# Changing a minibinder, side chain by side chain

Our target is a putative phosphoglycerate mutase from Bacteroidales.

Here is the target sequence: MMELILSRHGETLENQQHILQGQLPGTLSPLGIAQAERLAEMLQEETIDNIVSSDLARSYNTAVAVARKHGLTPHPTPLLREMDWGIYTGKRLDDVDWTNLPPSVESLDALFQRAIDFIAYLKKNFSGQRVVAIGHGAFNRAIIAYLNGKKAIDMIDLPIMENTSCLRFTLVDDNQTV

And here is the binder we start from: MEENLSDEEIAIKALAELAEFAKEGKKNSPKIISLLEKAKKAIKKNAPEFFWPYIVLKDELER

Computed backbone of the complex, before any changes:
């Protein structure tokens, strides 16, 4: 059994510009930096055993703010990356044809499976621990849906997680039969 | 009613209107809410390929 505190990276300049960041690093805005600091303050009185981020700068740099309060170094992983927007990566929302997405965009099912894989990674590596994970808007929808026993399509019913807000889950050991 | 739109056609038409509202910076009108509900229903029923277009536009219109 482990405890998961799921959060989302701070606001980026790309968020302000309505840019599809996908798997670009991203640059925390001044508000994003302040959000990361507020998250660190909110969590400073908790015992945190480890902090996980994606390997994208916006996630890792948000995680660093929390990690400093706890004497930790974040564990980056590509499993926690945002949705891959394929050839639309870096485009403004206004410049995309929303009636037809190219096949290079990460599919709904692939994203959901990656969330399943990420939760398995956490259970395998951080059993018995309280872990903060700093993820991304679309990917966190998949995590939340999965942990609530929903199917991939049910992500459609979830709101986007606000930057640096937190959701808390207790992850019970699954049937890890040998 | 001589016309029955497929779920794909329903989703495409709603998303096109929603994209125009998003470009205009419009938010939370009864028309937008109705279009979001119409698109969501079609996508869940038989047009899942429009899941991400729906989510991006919904998030933008609710920002």
């Amino acid at each position: 059994m482990m405890e998961l505190i799921l959060s989302r990276h701070g606001e980026t300049l790309e968020n302000q510009q309505h840019i599809l960041q996908g798997q670009l690093p991203g640059t925390l805005s001044p508000l994003g930096i302040a959000q990361a600091e507020r998250l660190a303050e909110m969590l400073q009185e908790e015992t945190i055993d480890n902090i996980v981020s994606s390997d994208l700068a916006r996630s890792y740099n948000t995680a660093v703010a929390v990690a400093r309060k706890h004497g930790l170094t974040p564990h980056p992983t590509p499993l926690l990356r945002e949705m891959d927007w394929g050839i639309y990566t870096g485009k403004r929302l206004d410049d995309v044809d929303w009636t037809n997405l190219p096949p290079s965009v990460e599919s709904l099912d692939a994203l959901f499976q990656r969330a399943i894989d990420f939760i398995a990674y956490l259970k395998k590596n951080f059993s018995g621990q309280r872990v903060v994970a700093i993820g991304h808007g679309a990917f966190n929808r998949a995590i939340i849906a999965y942990l609530n026993g929903k199917k991939a399509i049910d992500m459609i019913d979830l709101p986007i997680m606000e930057n640096t807000s937190c959701l808390r889950f207790t992850l019970v050991d699954d049937n890890q039969t040998v | 009613m001589e016309e029955n739109l497929s779920d794909e056609e329903i989703a495409i038409k709603a998303l096109a209107e929603l994209a125009e509202f998003a470009k205009e910076g419009k938010k939370n009108s009864p028309k937008i809410i109705s279009l979001l509900e119409k698109a969501k229903k079609a996508i869940k029923k038989n047009a899942p390929e429009f899941f991400w277009p729906y989510i991006v536009l919904k998030d933008e219109l609710e920002r």

Every structure and outcome you will meet here is a computed prediction, and none has been measured.

## A16K+F50L

We begin with binder Ala16, which has no steady target contact, and Phe50, a loop residue resting on target Thr99. Carrying A16K+F50L, the binder is predicted to attach with about equal firmness. Lys16 only grazes target Thr99, and Leu50 grazes target Trp98. The ring at 50 seems dispensable here, and the starting sequence remains our working design.

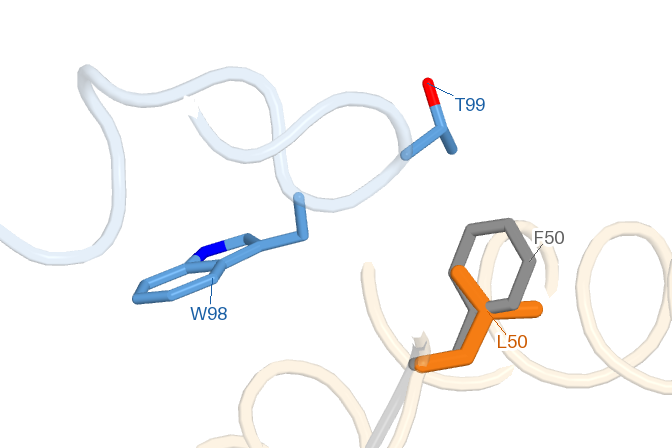
F50L beside target Trp98 and Thr99, with the old side chain gray, the new one orange and target residues blue. Each close-up shows one of several predicted models, with close polar atoms joined by dashes; only those that persist from model to model count as bonds in the text.

## K40F+Y54I+V56Y+L57V

Binder Lys40 and Tyr54 touch target Ile156, and Lys40 also forms a salt bridge with target Asp157. Val56 and Leu57 share target Trp98, with Val56 reaching the target's Trp85 and Leu93 too. What these changes do, basically, is reduce predicted binding sharply. The mutant cannot be placed reliably, so we have no new contacts to read. Losing a charge pair while reshaping several hydrophobic contacts may be too much.

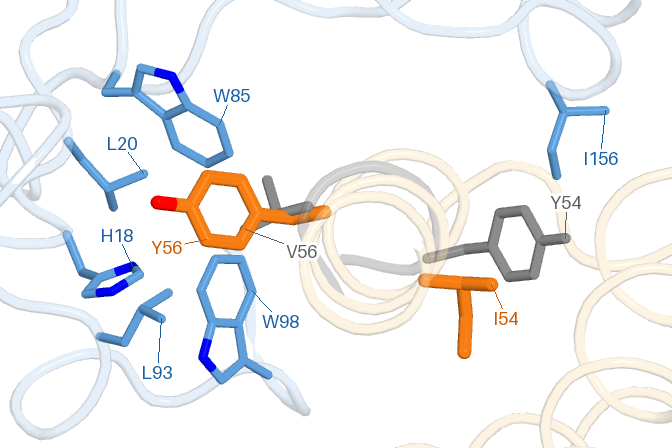
V56Y and Y54I, with target Trp85, Leu93, Trp98 and Ile156.

## I12V+K40D+L57I+E60K

Binder Ile12 touches target Thr99, Lys40 pairs with target Asp157, Leu57 meets target Trp98, and Glu60 hydrogen-bonds to target His18. We look at this mutant, and the predicted call is much weaker binding. Val12 and Ile57 keep their partners, but Asp40 now faces a like charge. Lys60 trades the hydrogen bond for a salt bridge to target Asp94, and binder Arg63 loses its contacts. I suspect the charge reversals, though neither is tested alone.

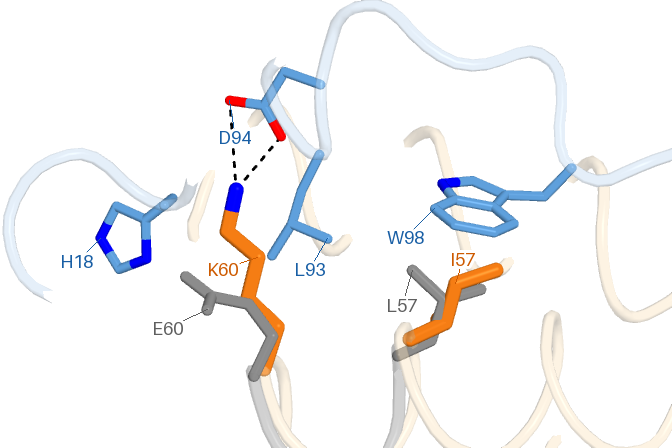
E60K and L57I, with target His18, Leu93, Asp94 and Trp98.

## K23H+F50W

Lys23, on the binder's first helix, lies against target Asp94, and Phe50 against target Thr99. Once K23H+F50W is introduced, the modelled binder becomes neither appreciably tighter nor weaker. Trp50 spreads across the target's Thr99, Asn100 and Leu101, while His23 hardly reaches its partner. Gains and losses may cancel, or both may matter little.

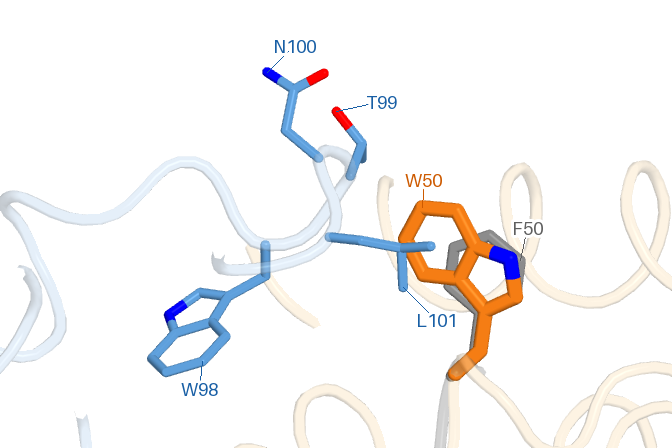
F50W, with target Trp98, Thr99, Asn100 and Leu101.

## A16K+P53S

Binder Ala16 has no steady partner, while Pro53, early in the third helix, sits against target Trp98 and Leu101. The predicted grip of this mutant tightens, and it becomes the working design.

Lys16 now rests on target Thr99, and Ser53 hydrogen-bonds to the backbone of target Trp98 while still packing against that residue. Serine offers a hydrogen-bond donor, which proline lacks. That is an appealing explanation, since A16K brings no gain alongside F50L, but we never see P53S alone.

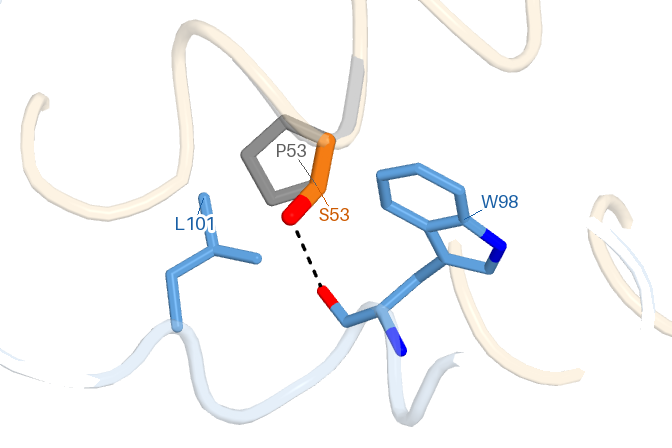
P53S, with target Trp98 and Leu101.

## E2D+F51V+W52F+I55L

Binder Glu2 makes no steady contact. Phe51 touches the target's Leu108, Ile153, Met155 and Ile156; Trp52 its Met83, Leu108, Leu111 and Ala138; and Ile55 its Arg141 and Ile156. Carrying these changes, the binder is expected to attach more firmly, so all four enter the working design.

Val51 keeps target Leu108 and Ile156, Phe52 exchanges target Ala138 for Met155, Leu55 keeps the same partners, and Asp2 stays free. Smaller hydrophobic groups at 51 and 52 may seat the helix more comfortably, but the credit belongs to the set.

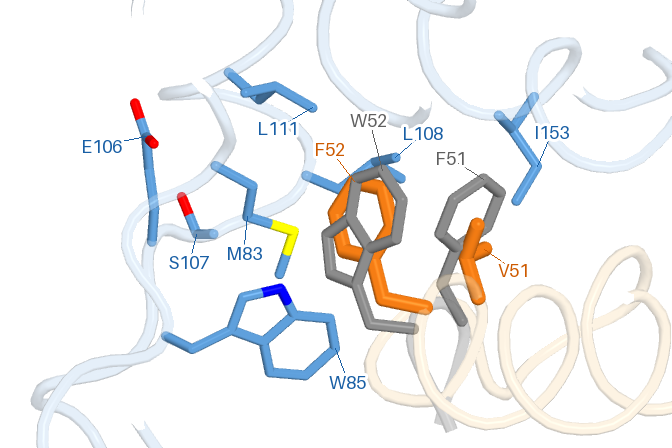
W52F and F51V, with target Met83, Leu108, Leu111 and Ile153.

## K16T+S53M+L55Y+V56Y

Binder Lys16 touches target Thr99, and Ser53 bonds to the target backbone. Leu55 lies on the target's Arg141 and Ile156, and Val56 on its Trp85, Leu93 and Trp98. What this combination does is cut predicted binding severely. Thr16 loses its hold, and Met53 lacks the hydrogen bond. Tyr55 leaves target Ile156, while Tyr56 abandons both tryptophans and bonds to the backbone of target His18. These larger side chains may not fit the original seats.

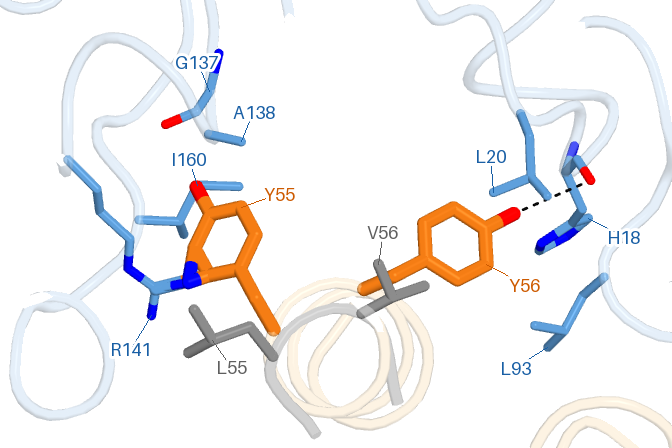
L55Y and V56Y, with target His18, Leu20, Leu93, Arg141 and Ile160.

## K40R+L55N

Binder Lys40 pairs with target Asp157, and Leu55 spans target Arg141 and Ile156. Looking at K40R+L55N, we get a predicted call of essentially unchanged binding. Arg40 preserves the salt bridge, Asn55 keeps only target Arg141, and binder Lys44 gains a bridge to target Asp154. That extra pairing might offset the lost hydrophobic contact. We carry neither change forward.

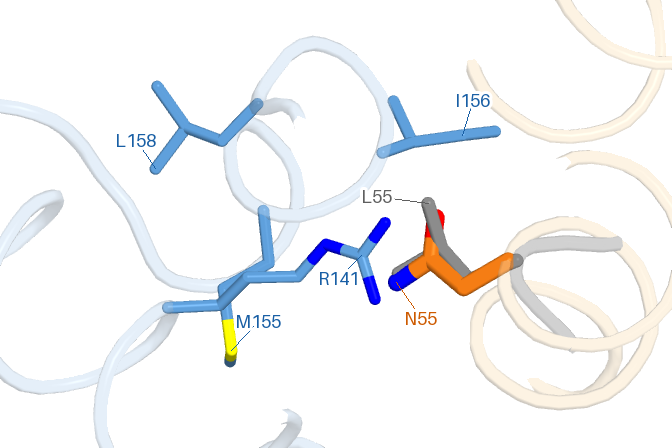
L55N, with target Arg141, Met155, Ile156 and Leu158.

## L55F+D59K

Binder Leu55 and Asp59 both meet target Arg141, the aspartate through a salt bridge. Once L55F+D59K is introduced, we have a far weaker predicted binder. It adopts a different pose, with Phe55 over at target Trp98, Asn100 and Leu101, and Lys59 without a steady partner. A positive charge facing arginine plausibly disfavors the old arrangement, though the larger ring could contribute.

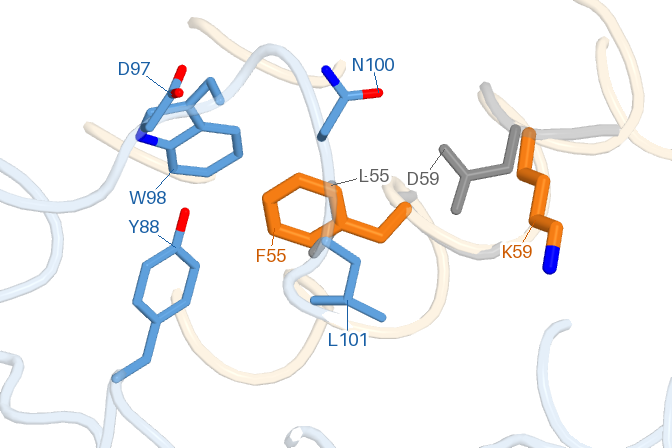
L55F and D59K, with the old binder laid onto the new pose near target Trp98, Asn100 and Leu101.

## F50L+L55N

We have met both changes in other company. Binder Phe50 touches target Thr99, and Leu55 touches target Arg141 and Ile156. The computed grip of this mutant loosens dramatically, and no dependable pose emerges. Each change appears earlier in a mutant that holds its ground, so perhaps the interface tolerates one weakened contact but cannot absorb both.

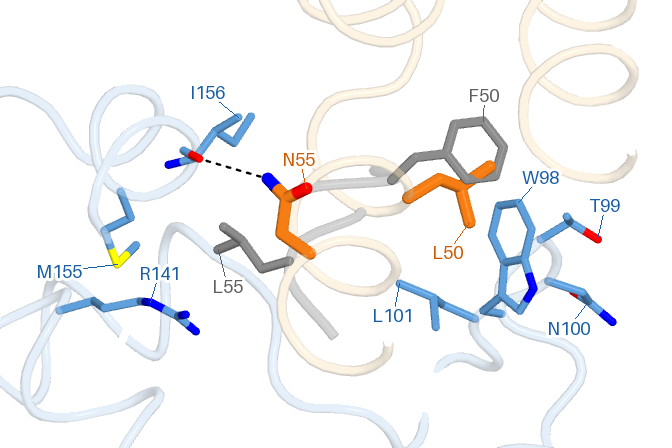
F50L and L55N, with target Trp98, Thr99, Arg141 and Ile156.

## A19L+I43L+F52Y+D59R

Binder Ala19 grazes target Trp98, Ile43 touches target Ile156, Phe52 occupies the patch around target Met83, and Asp59 pairs with target Arg141. Carrying these changes, the binder is predicted to attach far less firmly. Its placement is uncertain, so contacts cannot tell us why. Charge reversal at 59 is again a suspect, as is a hydroxyl entering a hydrophobic patch.

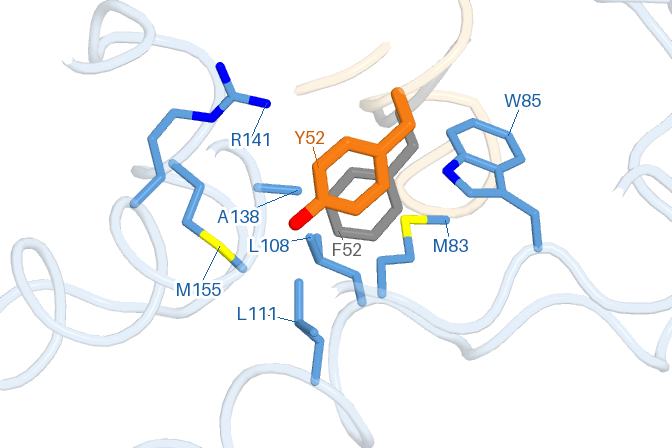
F52Y, with target Met83, Leu108, Leu111 and Met155.

## E24K+K40R+E49G+E60Y

Binder Glu24 has no steady partner, Lys40 pairs with target Asp157, and Glu49 brushes target Leu101. Glu60 hydrogen-bonds to the target's His18 and touches its Leu93. What these changes do, basically, is leave predicted binding where it is. Lys24 and Gly49 remain peripheral, Arg40 keeps the bridge, and Tyr60 lies against both old partners, perhaps replacing the hydrogen bond with packing. New salt bridges from binder Lys44 and Arg63 bring no evident net gain.

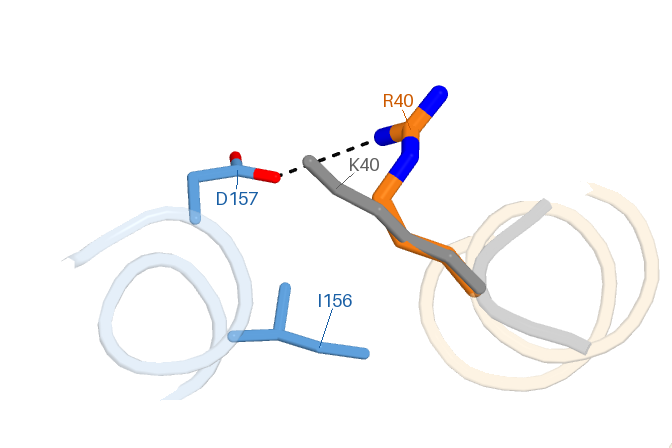
K40R, with target Ile156 and Asp157.

## K44H+D59Y

Both of these binder residues make salt bridges, Lys44 to target Asp157 and Asp59 to target Arg141. We look at the mutant, and the predicted call is greatly reduced binding. The binder sits differently, with His44 on target Trp98 and Tyr59 lacking any steady contact. Those charge pairs probably help orient the helices, although we cannot separate their contributions.

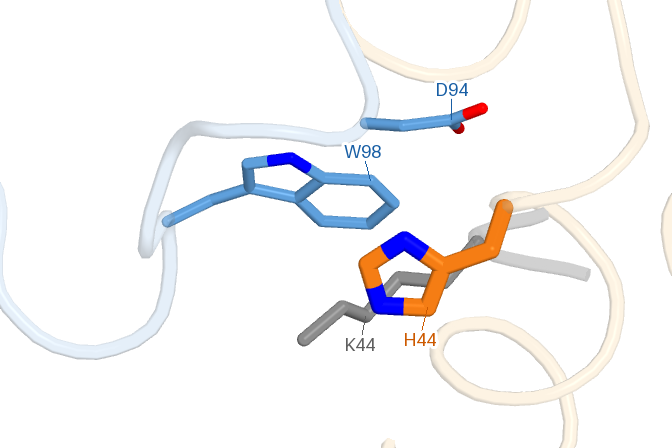
K44H, with the old binder laid onto the new pose near target Asp94 and Trp98.

## I12S+Y54M

Binder Ile12 rests on target Thr99, and Tyr54 on target Ile156. Once I12S+Y54M is introduced, the binder becomes much weaker in the prediction. There is no trustworthy pose to inspect. Serine gives up hydrophobic surface and methionine replaces a rigid ring with a flexible chain, so either might disturb the interface or the binder's own packing.

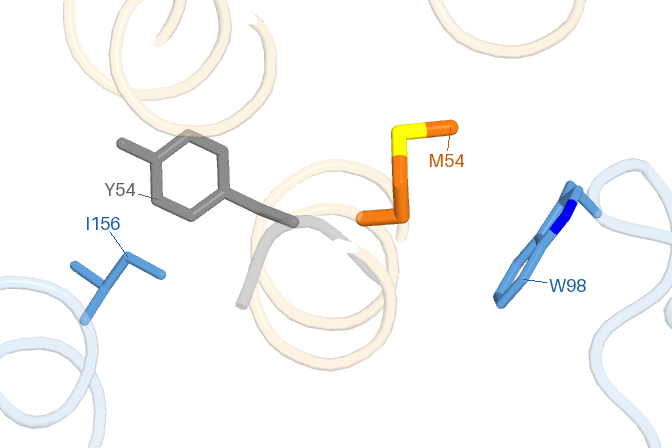
Y54M, with target Trp98 and Ile156.

## K40R+F50L

Binder Lys40 meets target Ile156 and Asp157, while Phe50 meets target Thr99. The predicted grip of this mutant neither tightens nor loosens noticeably. Both replacements keep those partners, and binder Lys44 again picks up target Asp154. Compare F50L+L55N: leucine at 50 appears acceptable when 55 stays hydrophobic, though Arg40 may also help.

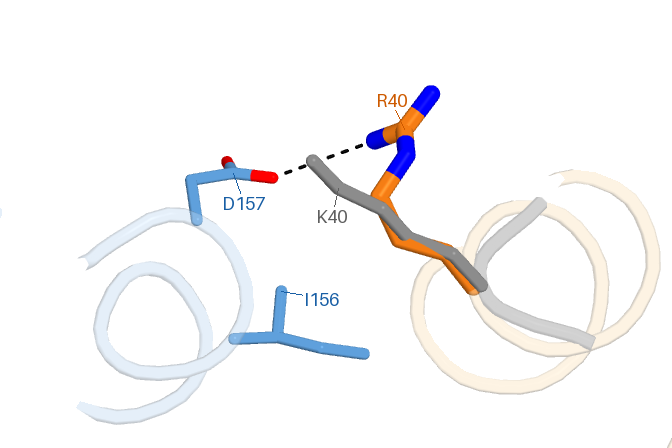
K40R, beside target Ile156 and Asp157.

## F52W+E60Y

Binder Phe52 touches the target's Met83, Leu108, Leu111 and Met155, and Glu60 its His18 and Leu93. Carrying F52W+E60Y, the binder is expected to attach about as firmly as the working design. Trp52 trades target Leu108 and Met155 for Ala138 and Arg141, and Tyr60 keeps both neighbors. Either ring seems to serve at 52, which cautions us against crediting the earlier gain to W52F alone.

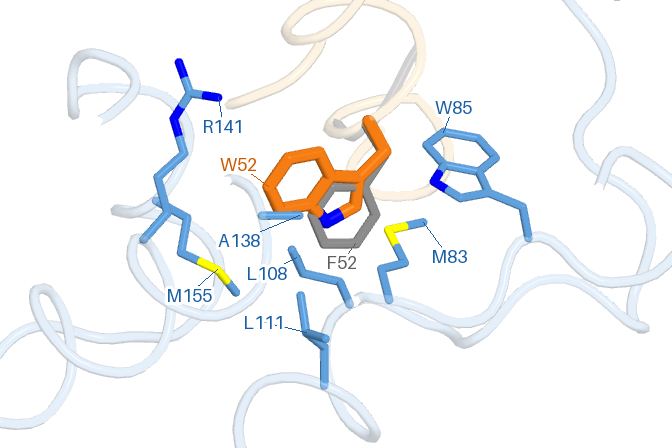
F52W, with target Met83, Leu111, Ala138 and Arg141.

## K23R+E60Y

Binder Lys23 lies against target Asp94, and Glu60 hydrogen-bonds to target His18. What K23R+E60Y does is leave modelled binding much the same. Arg23 keeps its partner, and Tyr60 again rests on target His18 and Leu93. The hydrogen bond from 60 therefore looks replaceable, at least by a ring covering the same spot.

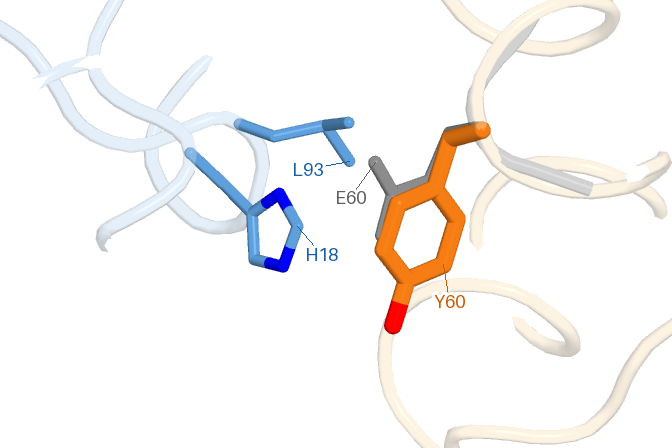
E60Y, with target His18 and Leu93.

## L15W+E49F+F52L+S53T

Binder Leu15 brushes target Trp98 and Thr99, and Glu49 brushes target Leu101. Phe52 fills the patch around target Met83, and Ser53 bonds to the backbone of target Trp98. Looking at this mutant, we get a predicted call of far weaker binding.

The pose shifts. Phe49 settles on target Trp98, Asn100 and Leu101, but Trp15 has no steady partner, Leu52 keeps only target Met83 and Leu108, and Thr53 lacks the hydrogen bond. Binder Ile12, Lys16 and Lys23 lose their contacts, so the new bulk may be displacing the first helix.

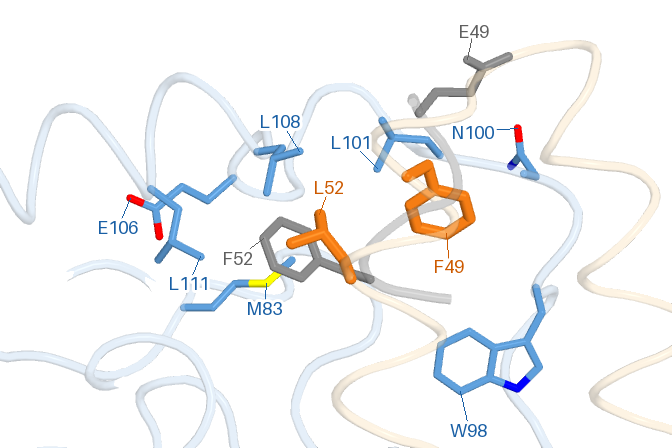
F52L and E49F, with target Met83, Trp98, Asn100, Leu101 and Leu108.

## What this target wants from a binder

The best design overall carries E2D+A16K+F51V+W52F+P53S+I55L. It is predicted to bind better than the start, and its interface is modelled with confidence.

Here is its sequence: MDENLSDEEIAIKALKELAEFAKEGKKNSPKIISLLEKAKKAIKKNAPEFVFSYLVLKDELER

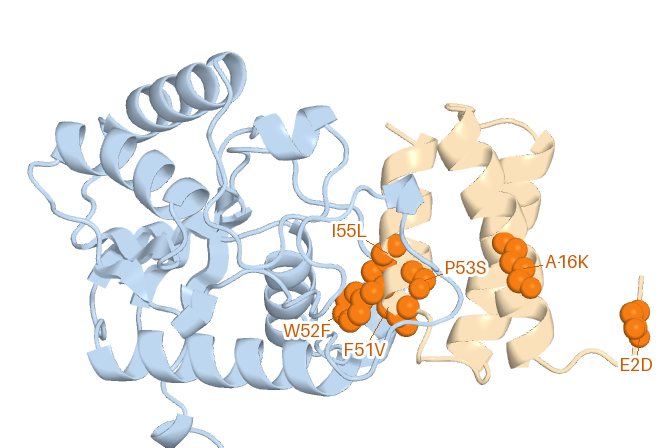
The whole final complex, with the target pale blue, the binder pale orange and side chains that differ from the start as orange spheres.

The predictions favor an interface carried by the binder's third helix. They favor valine at 51 alongside phenylalanine or tryptophan at 52, facing the hydrophobic patch around target Met83, Leu108 and Leu111. Serine at 53 reaches the backbone of target Trp98, and leucine at 55 covers target Arg141 and Ile156. Modest aliphatic side chains at 56 and 57 lie against target Trp98, while binder Ile43 and Tyr54 meet target Ile156. Binder Ile12, Lys16 and Phe50 gather around target Thr99.

Around that packing, the predictions favor matched charges: lysine or arginine at 40 and lysine at 44 for target Asp157, and aspartate at 59 for target Arg141. There is latitude at binder positions 23 and 50, and 60 accepts glutamate or tyrosine.

They disfavor mutants that remove or reverse those matched charges, put large rings at 55 or 56, replace Ser53 or Tyr54, or trim 50 while making 55 polar. All these warnings come from combined changes, so treat each as an inference. And extra contacts alone are no promise of better predicted binding.